Biochemist: An aromatic ring catches my eye at this site, a phenylalanine on a helix of the target, a DUF938 domain-containing protein from Rhodobacterales.

The target reads: MKKPLILPDSPHLKDQTGDGRLHAPSAARNQEPIAEVLAQILPERGDVLELASGTGQHICAFAARWPDLTWQPSDVEDDRLDSVGAWGREAKLANLREAIRLDAVGGWDALGKTYDFIYVVNLLHLISDDQAAAVLSGMAGALSPGGQVMIYGPFSDNSAFRSEGDASFHSSLQSQDPEIGYKDSQWVLSRLEAAGLKDLSERQMPANNLILYAVKSSCS

The starting nanobody reads: QVQLQESGGGLVEAGGSLRLSCLGSGLDLALYDVGWFRQAPGKEREFVASIDLRDGSTNYADSVKGRFTISRDNAKNTVYLQMSSLKPEDTAVYYCAGDRGMIAAVWGQGTQVTVSS

This is the structural model for those sequences.
């Protein structure tokens, strides 16, 4: 299998402070635009699950901003789990849980609880259609009644790329692994609807990204 | 070997200008979101500027808006940070970094910028 274009963190920066915190430029750039949407949709209280937490920059910043919510980071890679832990120790936040190892494709049975808000940033274009479907199904299944799902990233729209840069990035991803690449926003929304979610919507975000959103019914 | 190398740092008087360069080796920076960050002694690393791989849109920290410009030259596999109207509080080690959609970042070693009053 061709790997995504994953590069090791530079040795010069991995342990500059000796605390293990990793940094990602895209996380720094998109943090505030995402937070502005979260301010409109987050519940006042409840449990929040982040999938593929990456460095941990987002969830630590969000947990600090919304202290009445309990934030659960998750990832599958050891260095990213360690980085999330390092960010959490530095931030000293009572509402940020220790990161858990969660394979968002197939690890949902071991989770053992539901969440009021589940979100993921920049994952779906890096996995196959079948894997993305499994992630969406798992997110929907792990929501509590009335819970919400939010998905941020690049998407195509009705099988058309929304810019030349998006088409180029998609081609680059497929040259590394022909099974990965952009998902269509309508396809994602239809999968969420098929999983029983409602109030489907999308929002334009900077850099031609989208937020895709859905809600689980409050009653059976 | 994949790496990013910053250059162009140095000592400059307040009000002066400097251009930092970030050269990619073993990777195509056109395929990355690229950002500049800085860290002053005893302070947290902070975001300075970024350029998006897909549409070339730029973002700046409020503290540098109007004074700094990020740009990209794909033919040279290089990202620049043009700094003008420099202030002593801009003194820091400047790092460039690239990533692709939250996959692990590649960082340069940093270049020192010192602005004398």
């Amino acid at each position: 299998m061709k790997k995504p274009l994953i590069l090791p963190d530079s040795p010069h920066l991995k342990d500059q402070t000796g605390d293990g915190r990793l940094h990602a430029p895209s996380a720094a750039r998109n943090q505030e635009p995402i937070a502005e949407v979260l301010a409109q949709i987050l519940p006042e209280r409840g449990d929040v699950l982040e999938l593929a937490s990456g460095t941990g920059q987002h969830i630590c910043a969000f947990a600090a901003r919304w202290p009445d919510l309990t934030w659960q980071p998750s990832d599958v890679e050891d260095d990213r789990l360690d980085s999330v832990g390092a960010w959490g120790r530095e931030a000293k936040l009572a509402n940020l849980r220790e990161a858990i190892r969660l394979d968002a494709v197939g690890g949902w049975d071991a989770l053992g609880k539901t969440y009021d808000f589940i979100y993921v940033v920049n994952l779906l274009h890096l996995i196959s259609d079948d894997q993305a479907a499994a992630v969406l199904s798992g997110m929907a299944g792990a929501l509590s009644p009335g819970g919400q799902v939010m998905i941020y990233g690049p998407f195509s729209d009705n099988s058309a790329f929304r810019s030349e840069g998006d088409a180029s990035f998609h081609s680059s991803l497929q040259s590394q692994d022909p099974e990965i690449g952009y998902k269509d926003s309508q396809w994602v929304l239809s999968r969420l609807e098929a999983a029983g979610l409602k109030d489907l919507s999308e929002r334009q975000m900077p850099a031609n990204n989208l937020i895709l959103y859905a809600v689980k019914s409050s009653c059976s | 070997q994949v790496q990013l190398q910053e250059s162009g740092g140095g000592l400059v008087e307040a009000g002066g200008s400097l251009r930092l360069s970030c050269l990619g080796s073993g990777l195509d920076l056109a395929l990355y979101d690229v950002g500049w960050f800085r860290q002053a002694p005893g302070k947290e690393r902070e975001f300075v500027a970024s350029i998006d791989l897909r549409d070339g849109s730029t973002n700046y920290a409020d503290s540098v808006k109007g004074r700094f410009t990020i740009s990209r030259d794909n033919a040279k596999n290089t990202v620049y940070l043009q700094m003008s109207s420099l202030k002593p509080e801009d003194t820091a080690v400047y790092y460039c970094a690239g990533d692709r959609g939250m996959i692990a970042a590649v960082w340069g070693q940093g270049t020192q910028v010192t602005v004398s009053s």

Structural biologist: That is target F169, numbering each chain sequentially, without an antibody scheme. All structures and binding effects here are computed, and none has been measured.

Biochemist: Is the binder worse after S to A at position 50, D to L at position 52 and D to I at position 55, all in CDR2?

Structural biologist: Yes, it is predicted to bind worse, with no reliable placement. Binder D52 originally forms a salt bridge with target R29, which leucine cannot do, but these replacements aren't separated.

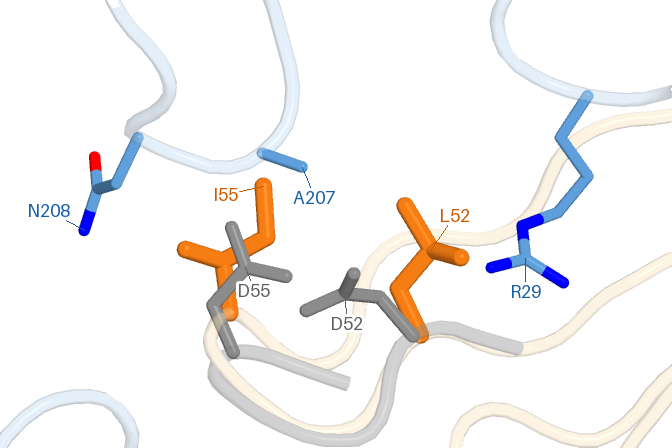
Positions 52 (D to L) and 55 (D to I) near target R29, A207 and N208, with old side chains gray, new ones orange and the target blue. In every panel, a dashed line is a polar contact in that particular model; the discussion ignores those that don't recur across predictions.

Biochemist: Is it expected to bind better or worse after D to V at position 55 and A to L at position 105?

Structural biologist: Far better, in the prediction, so both carry forward. Binder V55 extends its contact from target A207 to N208. In CDR3, L105 rests against target H23 and A24, which alanine only grazes. Added nonpolar contact plausibly outweighs the loss of the salt bridge to target R29.

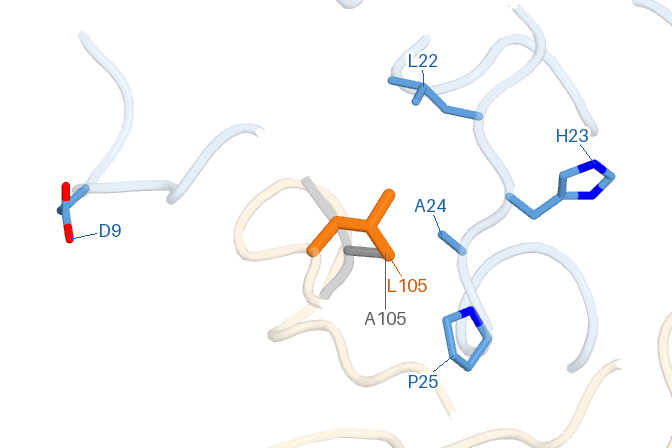
A to L at position 105, beside target H23, A24 and P25.

Biochemist: Which is predicted to bind more tightly, the best design so far or one with V to D at position 55, M to S at position 102 and I to G at position 103?

Structural biologist: The best design so far, computationally. The salt bridge returns, but the smaller CDR3 residues give up close contact with target N122, L7 and P8, and binder D55 hardly reaches target A207. Lost packing probably costs more than the charge pair restores.

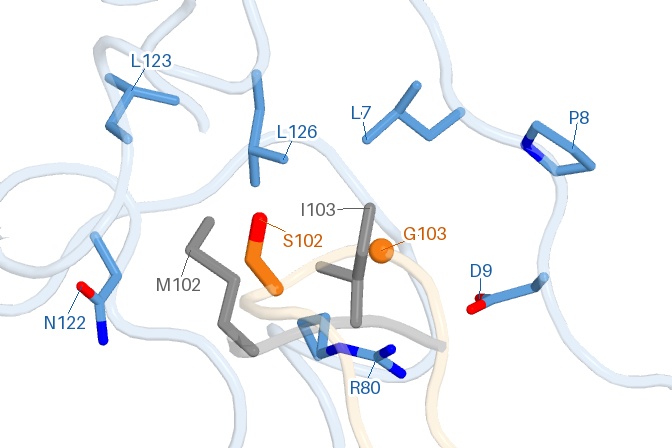
Positions 102 (M to S) and 103 (I to G) near target L7, P8 and N122.

Biochemist: How does R to A at position 54 rank?

Structural biologist: Far weaker in the model, with no dependable pose. Though close to the like charge of target R29, this CDR2 arginine forms a salt bridge with target D166, lies against G165 and F169, and hydrogen-bonds to N209 and the A207 backbone. Alanine lacks the reach and charge, suggesting arginine is an anchor.

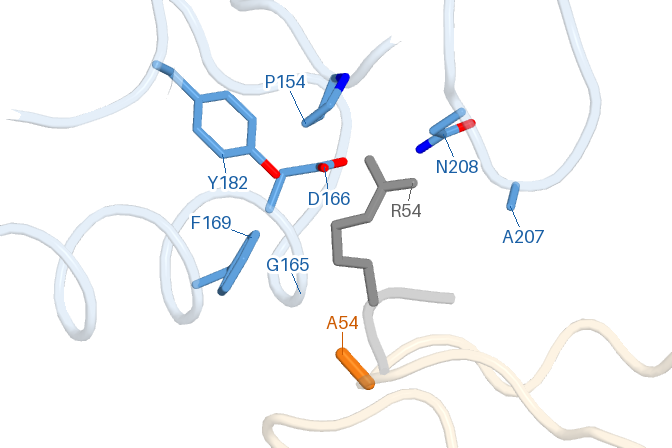
R to A at position 54, laid onto the earlier pose, near target D166, F169 and A207.

Biochemist: Does D to H at position 99 undermine predicted binding?

Structural biologist: Yes, severely, by prediction, and the placement becomes uncertain. Binder D99, in CDR3, sits against target P25 and hydrogen-bonds to the side chain and backbone of S26. A bulkier ring may not reproduce that geometry.

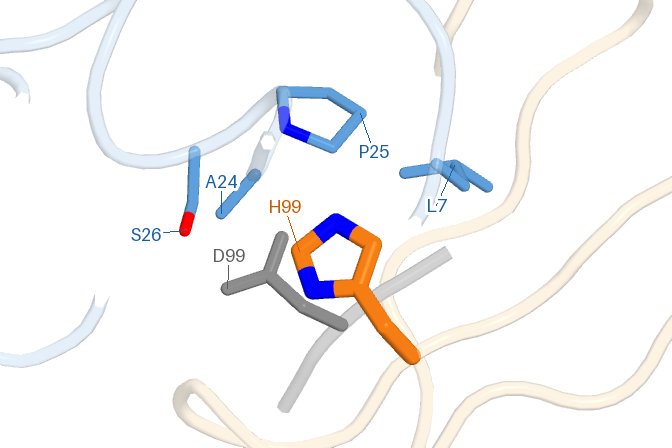
D to H at position 99, beside target P25 and S26.

Biochemist: With D to I at position 99, does modelled binding drop?

Structural biologist: Yes, predicted binding drops steeply, again without a trustworthy pose. Isoleucine's side chain cannot hydrogen-bond to target S26. Together with histidine, this suggests the spot needs a compact polar acceptor.

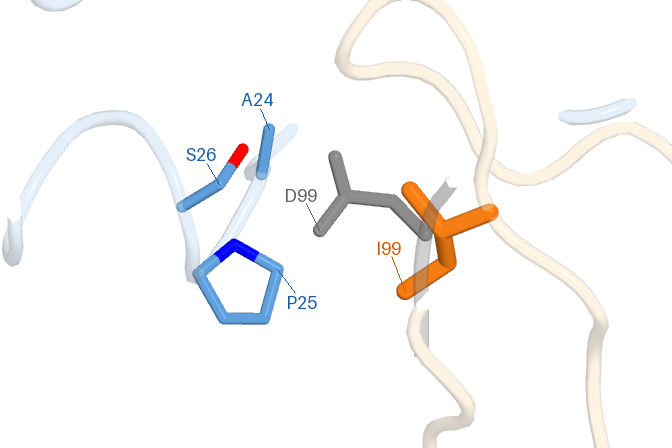
D to I at position 99, beside target A24, P25 and S26.

Biochemist: Is the binder worse after L to V at position 53 and S to K at position 57?

Structural biologist: Yes, it is expected to bind worse. Binder K57 touches target A207 as serine does, but the shorter V53 loses leucine's contact with target F169. That may be the cost, though neighboring CDR2 contacts slip too.

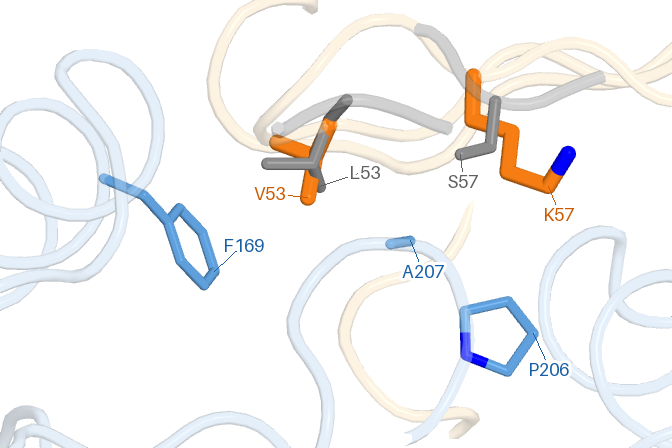
Positions 53 (L to V) and 57 (S to K) near target F169 and A207.

Biochemist: Better or worse after L to M at position 31 and D to E at position 99?

Structural biologist: Worse, the model says. In CDR1, methionine loses leucine's contact with target S172. Binder E99 keeps the hydrogen bonds to target S26 but fits against it less closely, perhaps because it is longer. Either could be responsible.

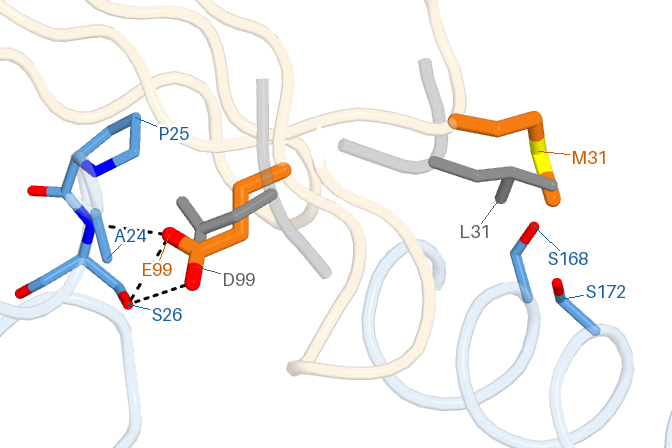
Positions 31 (L to M) and 99 (D to E) near target S172 and S26.

Biochemist: Compare A to V at position 30, N to W at position 59 and M to S at position 102 with the best design so far. Which is expected to bind more tightly?

Structural biologist: The variant is predicted to, and all three stay. In CDR2, W59 spreads its ring over target R29, P33 and P206, where asparagine makes little contact. Binder S102 trades packing against target N122 for a hydrogen bond to S26 involving backbone. Position 30 has no stable contact either way. Tryptophan is a plausible contributor, but it isn't isolated.

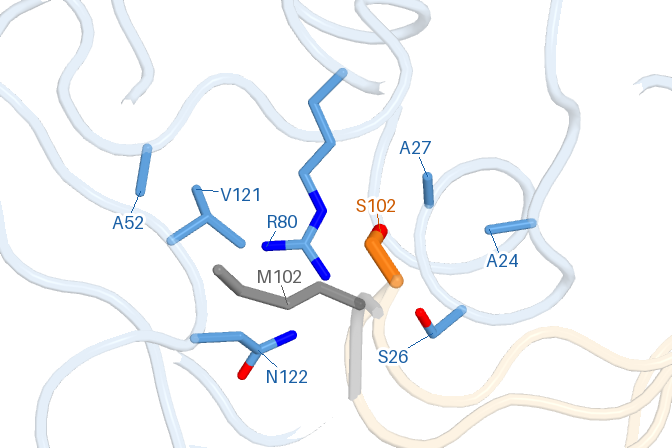
M to S at position 102, near target S26 and N122.

Biochemist: How do A to W at position 97 and D to Y at position 99 rank together?

Structural biologist: Far below the best design so far, as modelled. Binder W97 still touches target P25, but Y99 meets A24 and loses the hydrogen bonds to S26. The pose shifts, breaking framework contacts with target R21 and A28. The paired rings probably crowd this part of CDR3.

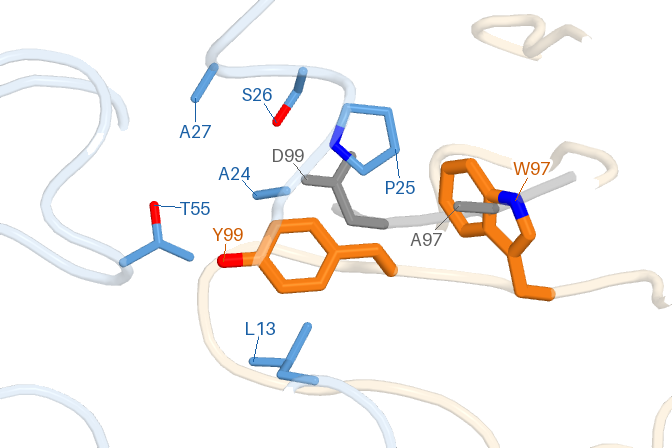
Positions 97 (A to W) and 99 (D to Y) near target A24, P25 and S26.

Biochemist: Does G to L at position 101 undermine the interface?

Structural biologist: No, predicted binding improves, and it is kept. Glycine only skims target S26 and N122, whereas leucine nestles among N122, H125, P154 and F169, apparently filling vacant space in front of CDR3. Binder L105 also gains backbone hydrogen bonds with target D9 and S10, while binder L31 leaves target S172.

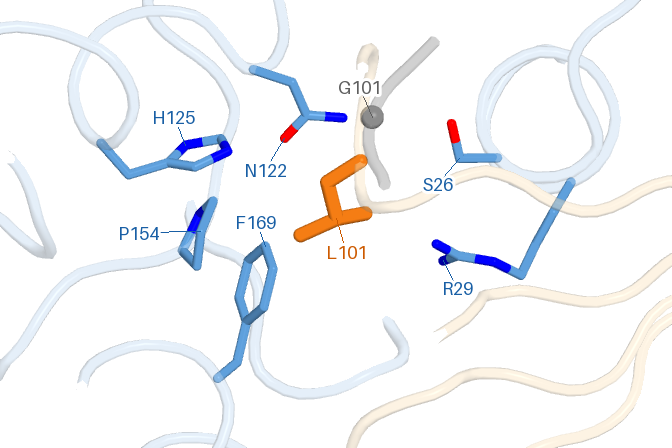
G to L at position 101, among target N122, H125, P154 and F169.

Biochemist: Does computed binding drop with I to V at position 103?

Structural biologist: No, it holds about steady in the prediction, and isoleucine stays. Both touch target L126, and valine adds L5, so either branched nonpolar side chain seems adequate.

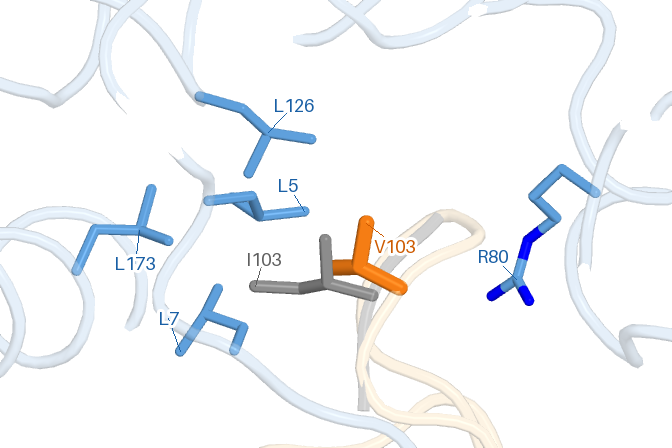
I to V at position 103, near target L5 and L126.

Biochemist: Is the binder worse after L to G at position 101 and L to A at position 105?

Structural biologist: Yes, far worse by computation. Glycine vacates the space by target H125 and F169. Alanine loses leucine's close fit with target L13, H23 and A24, and the backbone bonds to D9 and S10. The drop exceeds the earlier gain at position 101, suggesting both leucines contribute.

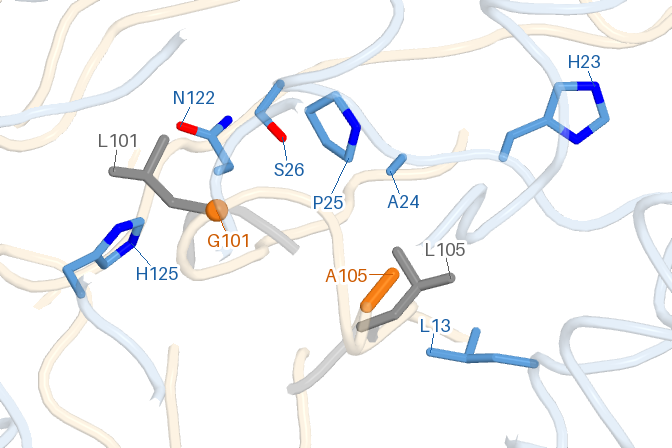
Positions 101 (L to G) and 105 (L to A) near target H125, L13 and H23.

Biochemist: Better or worse after D to E at position 99 and L to A at position 105?

Structural biologist: Far worse, in the prediction. Binder E99 still hydrogen-bonds to target S26 but leaves A24. Binder A105 keeps a backbone bond to target S10 but loses its packing, and framework F37 and R45 pull away from target H23. The lost leucine bulk may matter, though glutamate could share the blame.

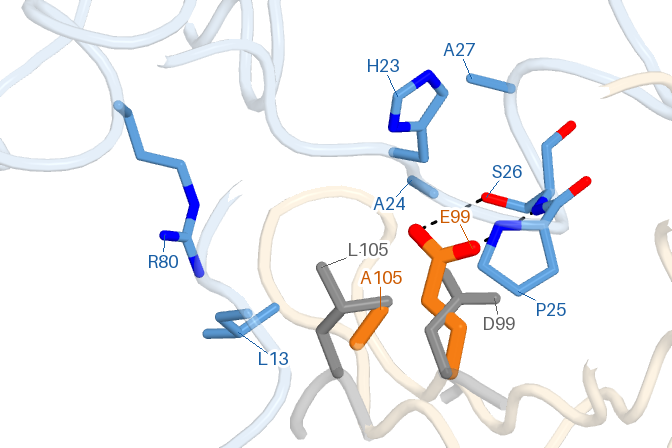
Positions 99 (D to E) and 105 (L to A) near target H23, A24 and S26.

Biochemist: Which is predicted to bind more tightly, the best design so far or one with G to S at position 26, R to Y at position 54 and R to E at position 100?

Structural biologist: The best design so far, by a wide predicted margin, and the variant has no convincing placement. Binder G26 has no lasting contact to lose. Tyrosine cannot form a salt bridge with target D166, and glutamate reverses the charge of binder R100, which touches target F169 and hydrogen-bonds to S172. Either arginine's loss could contribute.

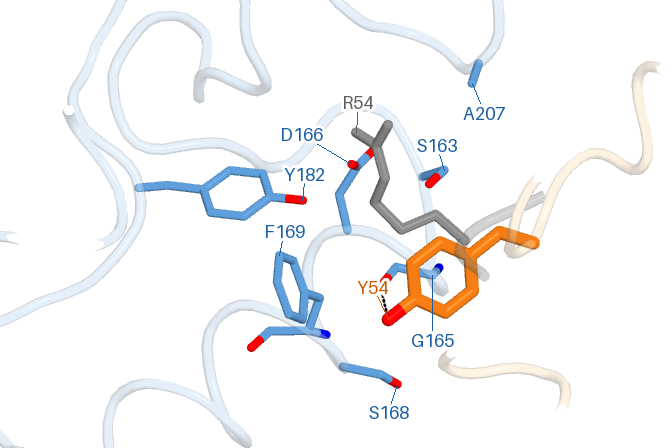
R to Y at position 54, near target D166, F169 and A207.

Biochemist: Which design is best overall, and what does this target want?

Structural biologist: The one carrying V30, V55, W59, L101, S102 and L105, predicted to bind far better than the start through a confidently modelled interface.

Its sequence is: QVQLQESGGGLVEAGGSLRLSCLGSGLDLVLYDVGWFRQAPGKEREFVASIDLRVGSTWYADSVKGRFTISRDNAKNTVYLQMSSLKPEDTAVYYCAGDRLSIALVWGQGTQVTVSS

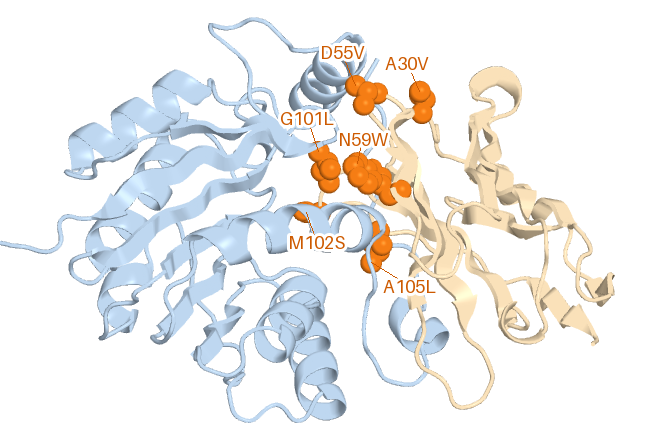
The final complex, with the target pale blue, the binder pale orange and side chains that differ from the start as orange spheres.

Structural biologist: The predictions favor polar anchors surrounded by nonpolar packing. The clearest evidence supports binder R54 facing target D166, a compact acidic D99 at target S26, and L101 filling the space beside target H125 and F169.

Grouped replacements also point to binder L105 against target H23 and A24, L53 against F169, V55 by A207, and W59 over R29 and P33. Position 103 accepts isoleucine or valine. Binder R100 and framework F37, R45, F47 and W107 add contacts whose individual worth is untested.

The predictions argue against removing the arginine at position 54, putting rings or purely nonpolar side chains at position 99, and trimming the CDR3 leucines.